User: The target is a cytochrome P460 domain-containing protein from Pseudomonadota, possibly just one domain of it, and the binder is a 93-residue minibinder.

Target sequence: MPYFRTGLVVLVTLLMSYPTVAQDTPPSEGSALFQWLKSGSYKEWVHESKAHKSAGPHPSAVIAYLNDSLNESLNSGAATHPAGSAAVKELFNPSGELSGWAVSIKTQEDSAAGNGWYWYEILGTEENSRVVADGNGVPLCFGCHTPGNDFVLIPHPLK

Starting binder: QKLSEKNAKKMLESLRSLLQLLVEEIEENGIDDEFMEFIRSYIRYIAQNIDIEKVMEFLEKAYEDFVNEGQDEEDIEEAIERITDLFEEAGNQ

Structure prediction before any mutation:
């Protein structure tokens, strides 16, 4: 019986528990998020077909991208969205060029007063571009988003 | 139509946050066209949702609060002047 003496293979039996719905959730930290955005990691998400004037306070034109969690939650007509739900908006200048990003990430299920959302907005596509929001429950962001469906202003279904 | 009272309070809280950001940018970095376009777009949105009289009452209170917090009065005055000008601009659309 030589198999346990020379090459111990530790069989680790993992209990397969389903995590709460597996999601493509962006990093909720500004430096990591910028790199994630710059790499285009959101580009395969469901998204609007073309840039259009924002329904909210963003300049110029936007294209909204939704991860699966947020898209499914909006499709179901949910009053609140699950943790891990995320939206990325590409921001375009009047010349039609990408000029920044706005990101919302649901960090906890309860978002009363907007504290369950992480908010990020950068006014450029370079690492040193001006960041006007980077944090949970940023009043600059959630105050204008309060008329939305659990702070989501993006029209749905996406067009 | 008009926002609910709850939503209007939250949008004014957002305006306070914008004023704070503008005061800090005046003091530290100065203001460029990109930042002013962000502010203009923001103010245009608020102007569509809240009566100007309510905004002006709020800005007066915010001025007093920022002074009591020890912020530079000249920076606060410049920030409020710029925001007020942008509200006037939005009303002339």
């Amino acid at each position: 019986m030589p198999y346990f003496r020379t090459g111990l293979v530790v069989l680790v039996t993992l209990l397969m528990s389903y995590p709460t719905v597996a999601q493509d959730t962006p990093p909720s930290e500004g430096s990591a998020l910028f790199q994630w955005l710059k790499s285009g990691s959101y580009k395969e998400w469901v998204h609007e077909s073309k840039a259009h004037k924002s329904a909210g306070p963003h300049p110029s034109a936007v294209i909204a991208y939704l991860n699966d969690s947020l898209n499914e939650s909006l499709n179901s007509g949910a009053a609140t969205h699950p943790a891990g739900s995320a939206a990325v908006k590409e921001l375009f200048n009047p010349s039609g060029e990408l000029s920044g990003w706005a990101v919302s990430i649901k960090t906890q299920e309860d978002s009363a007063a907007g504290n369950g959302w992480y908010w990020y907005e950068i006014l450029g596509t370079e690492e040193n571009s001006r960041v006007v929001a980077d944090g949970n429950g940023v009043p600059l962001c959630f105050g204008c988003h309060t008329p939305g469906n659990d702070f989501v202003l993006i029209p749905h279904p996406l067009k | 139509q008009k926002l609910s009272e709850k939503n209007a309070k939250k949008m004014l809280e957002s305006l306070r946050s914008l004023l704070q950001l503008l005061v800090e940018e005046i003091e530290e970095n100065g203001i460029d066209d990109e930042f002013m376009e962000f502010i203009r777009s923001y103010i245009r949105y608020i102007a569509q949702n809240i009566d100007i009289e309510k905004v002006m009452e709020f800005l007066e209170k915010a001025y007093e609060d920022f002074v009591n917090e020890g912020q530079d009065e000249e920076d606060i005055e410049e920030a409020i002047e710029r925001i007020t000008d942008l509200f006037e601009e939005a009303g002339n659309q």

What is the site like?

Model: The binder's first two helices lie against a helical stretch of the target that includes L140, G143 and C144. Nearby are target strand residues E121 and V132, and loops carrying A55 to P59, L123 and R130. All structures and binding outcomes here are computed, not measured. Each step substitutes binder residues in the parent sequence, the best design so far.

User: What do M11→E, E13→A, L18→K and F38→W do? On the target, M11 touches C144, E13 grazes P139 and F142, L18 meets L140, and F38 covers L123 and V132.

Model: Predicted affinity decreases sharply, and no reliable pose emerges. Putting charges at two hydrophobic contacts may be costly, though no substitution is tested alone.

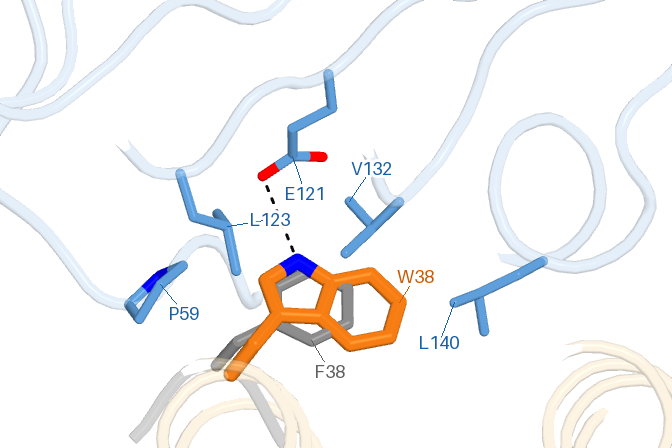
F38→W near target L123, V132 and L140, with the old side chain gray, the new one orange and target residues blue. Dashes in these pictures mark polar contacts in a single prediction; some don't hold up in repeat predictions, and the text doesn't count them.

User: Next come K10→N, E13→G, S14→A and Y45→W. K10 touches target F142 and T146, and E13 skims P139 and F142. S14 sits against L140 and G143, hydrogen-bonding to P139's backbone. Y45 covers G56, P57 and C144, bonding to C144's backbone.

Model: The modelled interaction gets stronger, and this becomes the parent sequence. W45 keeps tyrosine's contacts and also reaches target A55 and L153, so its larger ring may fill that surface better. N10 gains a hydrogen bond to T146, while A14 stays packed without serine's bond. Binder Y42 trades its bond to target L140's backbone for one to E121. The substitutions share the credit.

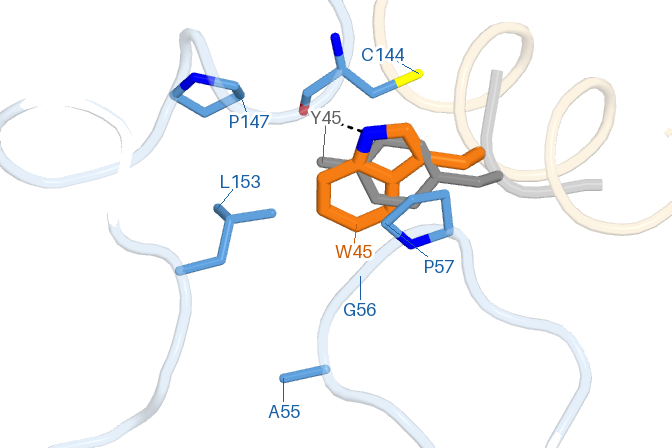
Y45→W among target A55, G56, P57, C144 and L153.

User: What about A14→V, F38→N, W45→Q and N49→D? A14 rests on target L140 and G143, F38 on L123 and V132, and W45 spans A55 to P57, C144 and L153. N49 brushes P147.

Model: Predicted binding is greatly reduced, with no trustworthy pose. Replacing both aromatics with polar groups probably removes important packing.

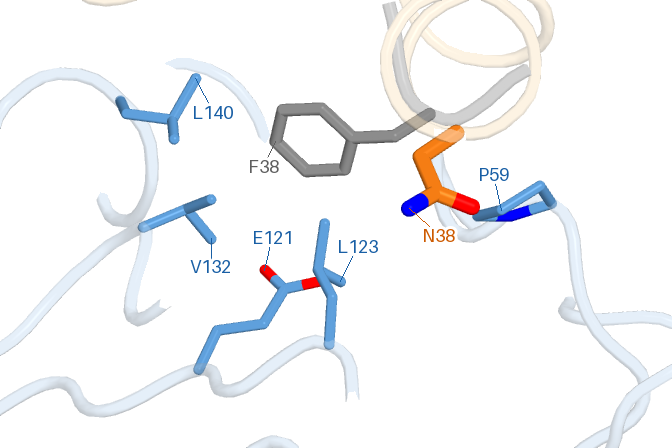
F38→N near target L123, V132 and L140, with the variant overlaid on the parent's pose.

User: And L18→M alone, where leucine contacts target L140?

Model: It is predicted to impair binding severely. Methionine still touches L140, so the contacts don't explain this. Leucine's particular shape may matter.

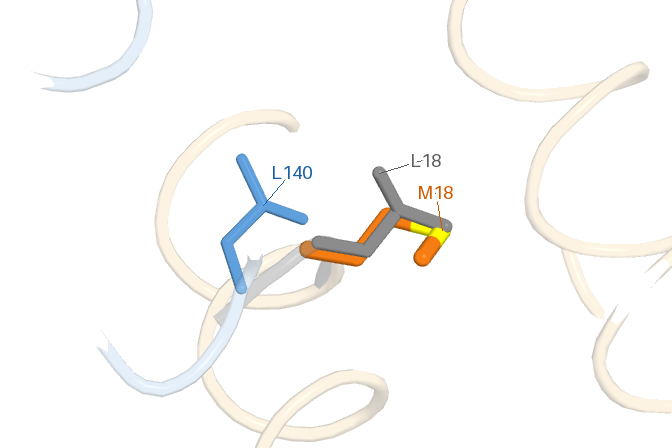
L18→M beside target L140.

User: Binder N7 touches and hydrogen-bonds to target T146. What does N7→G do?

Model: Predicted affinity increases, so G7 is carried forward. Glycine only grazes T146, and binder N10 loses its packing there. The contacts offer no clear reason, but N7's bond appears dispensable.

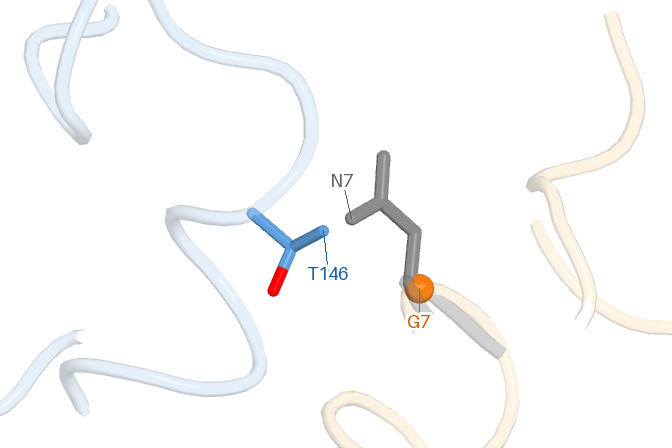
N7→G beside target T146.

User: Now S17→G, E34→Q and Y42→N? S17 meets target L140, and E34 grazes L123. Y42 lies against P57, H58, L140 and C144, hydrogen-bonding to H58 and E121.

Model: Predicted binding is improved, and all three enter the parent sequence. G17 makes no steady contact and N42 only light ones, but Q34 packs against target L123 and bonds to its backbone. Binder L21 gains target V132, F38 reaches L140, and G30's backbone bonds to R130. Smaller side chains may let their neighbours settle closer.

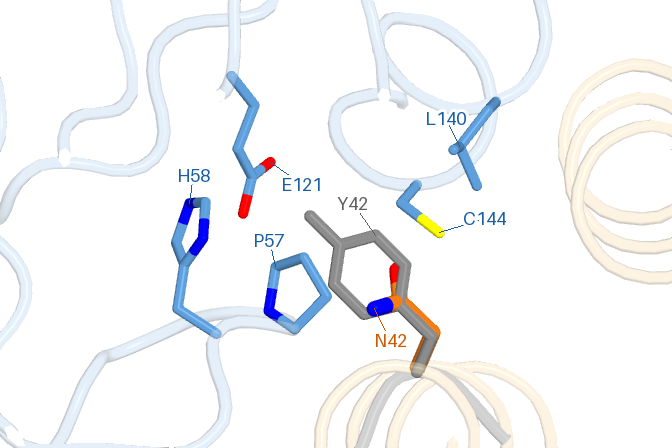
Y42→N near target P57, H58, E121, L140 and C144.

User: How do A14→S, L18→V, F35→I and E37→D fare? On the target, A14 contacts L140 and G143, L18 contacts L140, F35 leans on R130, and E37 brushes P59.

Model: The modelled interaction gets much weaker. S14 adds hydrogen bonds to the target backbone, and I35 and D37 retain the old contacts. However, V18 hardly reaches L140, and binder I46 loses C144. Lost packing may outweigh the new bonds.

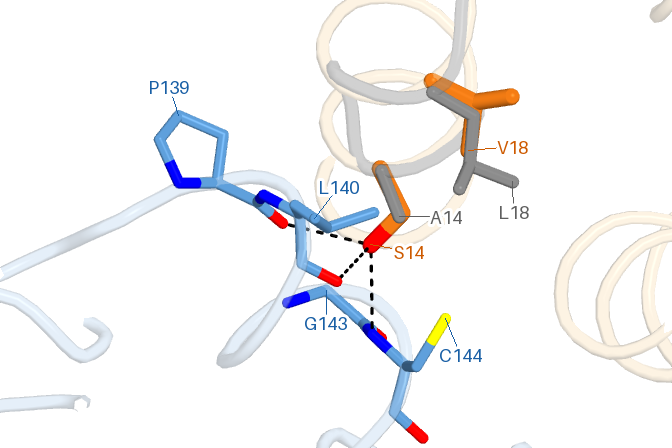
A14→S and L18→V near target P139, L140, G143 and C144.

User: Consider A14→V, D32→W, Q34→E and F35→W. A14 faces target L140 and G143, D32 forms a salt bridge with R130, Q34 bonds to L123's backbone, and F35 rests on R130.

Model: Predicted affinity decreases steeply, and the pose is uncertain. Tryptophan cannot replace the salt bridge, and valine may crowd target G143.

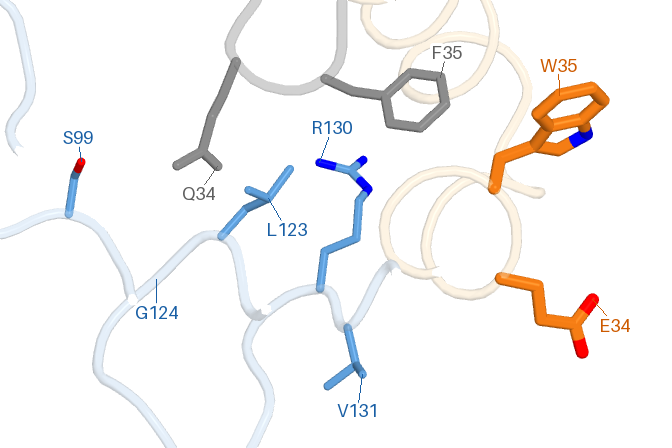
F35→W and Q34→E near target L123, G124 and R130, with the variant overlaid on the parent's pose.

User: What of L3→Y, N10→I, L21→W and F38→V? L3 skims target T146 and P147, N10 touches F142 and bonds to T146, L21 meets V132, and F38 covers L123, V132 and L140.

Model: Together they are predicted to impair binding greatly, leaving no dependable pose. Isoleucine cannot make asparagine's hydrogen bond, and the size changes may spoil the fit around target V132.

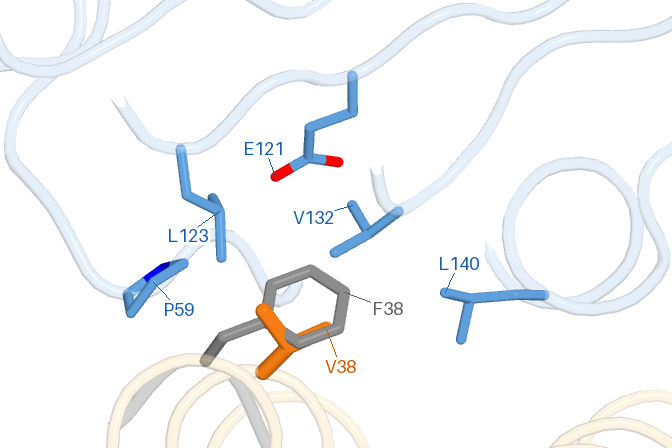
F38→V near target L123, V132 and L140.

User: Binder S41 touches target P59 and bonds to the backbones of P57 and H58. What happens with S41→A?

Model: Predicted binding is essentially unchanged, and the parent keeps serine. Alanine still meets P59, suggesting that the hydrogen bonds add little.

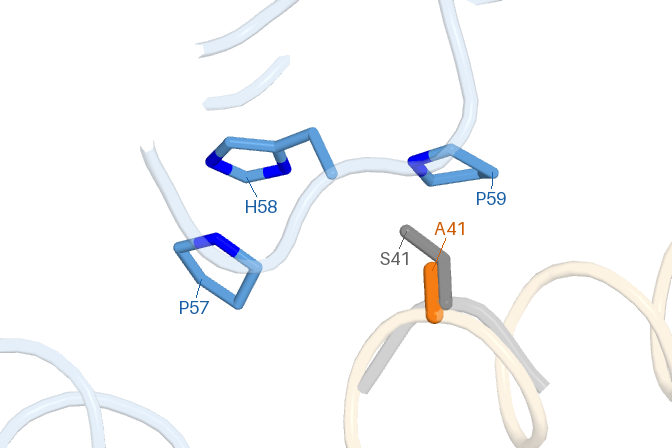
S41→A beside target P57, H58 and P59.

User: And G30→K, where the binder's backbone bonds to target R130?

Model: Predicted affinity stays about level, so glycine remains. The bond survives, presumably because it needs no side chain.

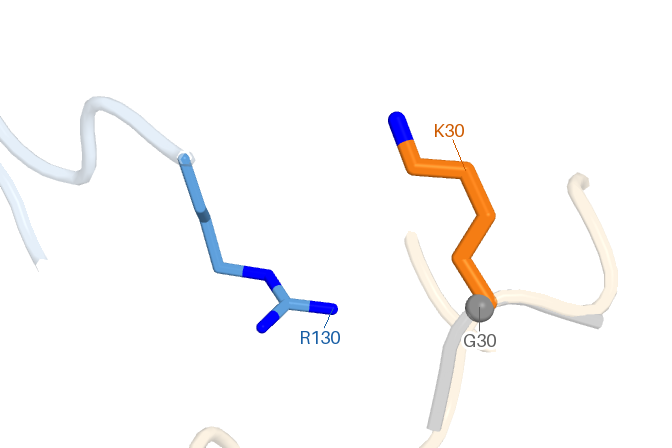
G30→K beside target R130.

User: Then Q1→V, N10→Y and A14→I? Q1 has no steady contact, N10 engages target F142 and T146, and A14 sits on L140 and G143.

Model: Predicted binding is heavily reduced, without a credible pose. As with valine, a branched residue at binder position 14 may not fit, though neither is tested alone.

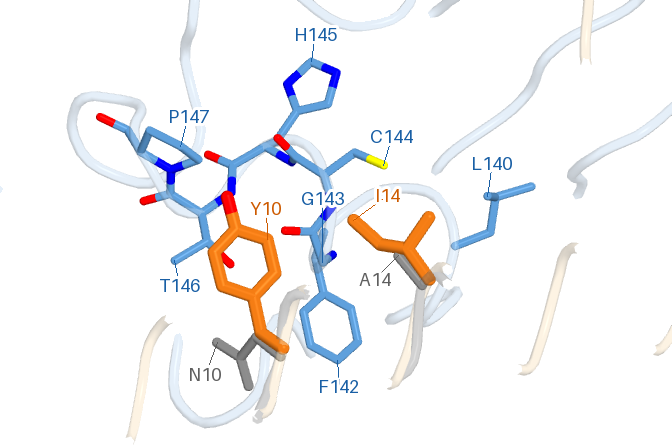
N10→Y and A14→I near target L140, F142, G143 and T146, with the variant overlaid on the parent's pose.

User: How about M11→R, D32→E and N42→K? M11 contacts target C144 and P147, D32 pairs with R130, and N42 brushes P57, L140 and C144.

Model: The modelled interaction gets far weaker. K42 gains a salt bridge to target E121, but R11 merely grazes G143, and both E32 and binder G30 lose R130. These losses probably outweigh the new pairing.

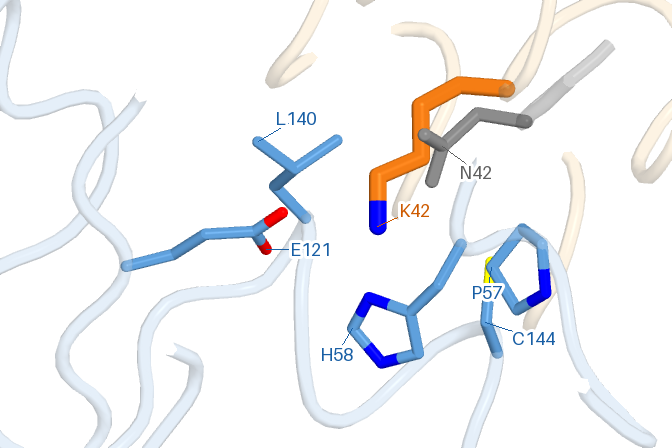
N42→K near target P57, E121 and L140.

User: Binder E25 forms a salt bridge with target R130. What does E25→K do?

Model: This substitution alone is predicted to impair binding drastically, and no reliable pose remains. Attraction to the arginine likely turns into repulsion.

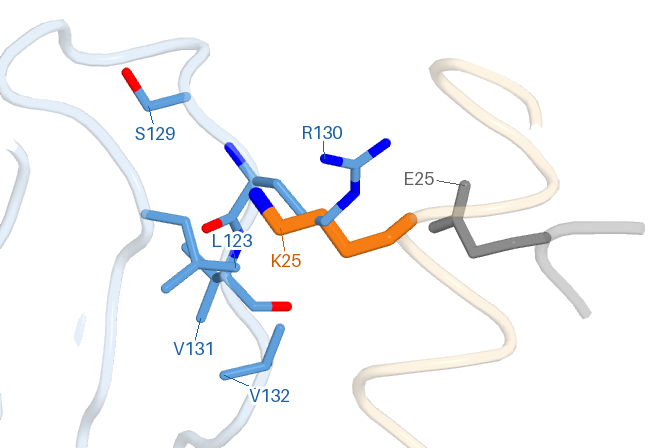
E25→K near target R130, with the variant overlaid on the parent's pose.

User: And Q1→W, F38→M and I46→W? Q1 has no regular partner, F38 covers target L123, V132 and L140, and I46 touches C144.

Model: Predicted affinity decreases markedly, with the pose unresolved. Methionine may fill the patch less well than phenylalanine, or W46 may be too bulky.

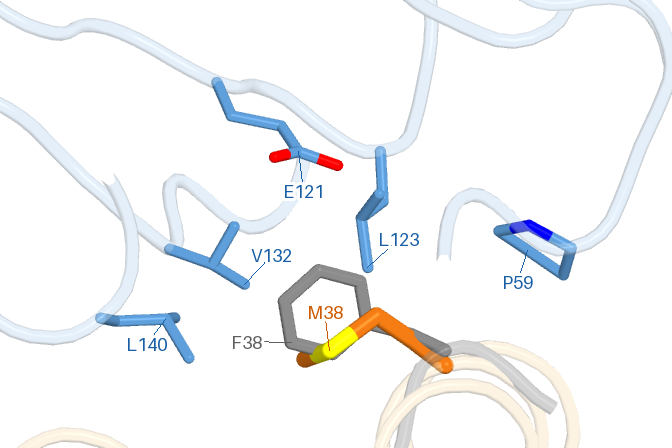
F38→M near target L123, V132 and L140.

User: What follows from G7→N, N10→R, G30→K and D32→E? G7 grazes target T146, N10 engages F142 and T146, and G30 and D32 both hold R130.

Model: Predicted binding is much reduced. The pose shifts, R10 only skims target G143, and the other new residues make no steady contact. Binder L21, Q34 and F35 lose interactions too. E32 again misses R130, hinting that aspartate's length matters.

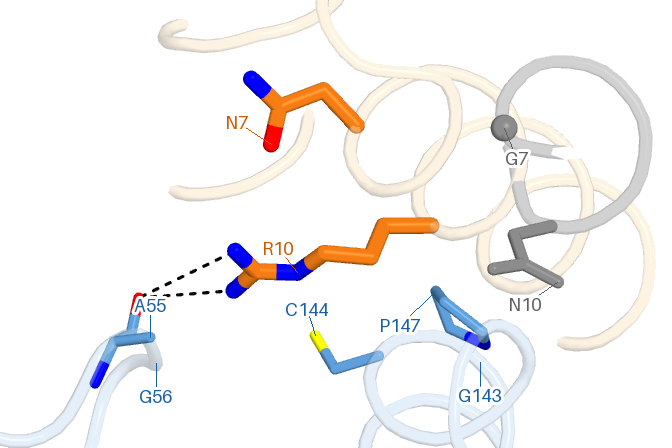
N10→R and G7→N near target G143, C144 and P147, with the old binder overlaid on the new pose.

User: What about M11→F, L18→I, F35→Q and N42→D? On the target, M11 meets C144 and P147, L18 meets L140, F35 meets R130, and N42 brushes P57, L140 and C144.

Model: The modelled interaction gets considerably weaker, and no convincing pose appears. The reshaped hydrophobic residues may fit poorly, and D42 could repel target E121.

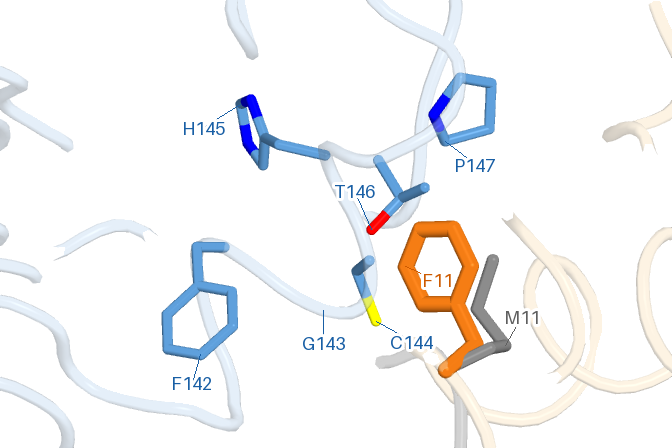
M11→F near target G143, C144 and P147, with the variant overlaid on the parent's pose.

User: Which design is best overall, and what does this target want?

Model: The best carries N7→G, K10→N, E13→G, S14→A, S17→G, E34→Q, Y42→N and Y45→W. Its predicted binding is greatly improved over the start, and its modelled interface is confident.

Its sequence: QKLSEKGAKNMLGALRGLLQLLVEEIEENGIDDQFMEFIRSNIRWIAQNIDIEKVMEFLEKAYEDFVNEGQDEEDIEEAIERITDLFEEAGNQ

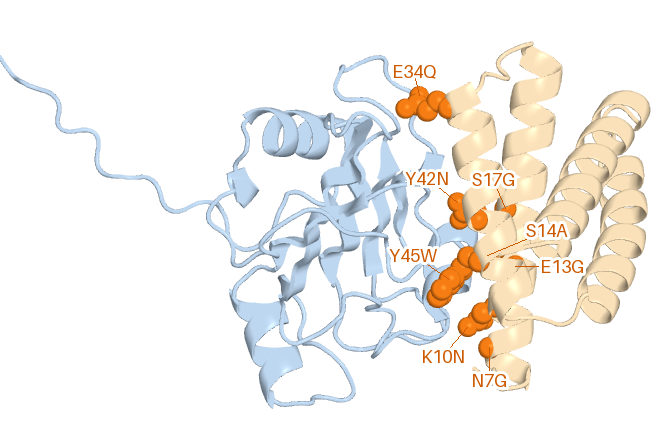
The whole final complex, target pale blue and binder pale orange, with side chains that differ from the start as orange spheres.

The predictions favor a closely fitted hydrophobic centre on the binder: L18 against target L140, a small A14 over G143, M11 and I46 at C144, and L21 and F38 around V132. A broad W45 suits the surface from target A55 to P57 across to L153.

At the edges, they favor acidic E25 and D32 plus F35 around target R130, and amides at N10 and Q34 bonding to target T146 and L123. Binder position 7 does better as glycine, while position 30 tolerates lysine and 41 tolerates alanine.

The clearest things to avoid are a positive charge at binder position 25 and replacing L18, even with methionine. Branching at 14, charge at 11, lengthening D32 and replacing F38 also look unfavorable, though that evidence comes only from combined substitutions.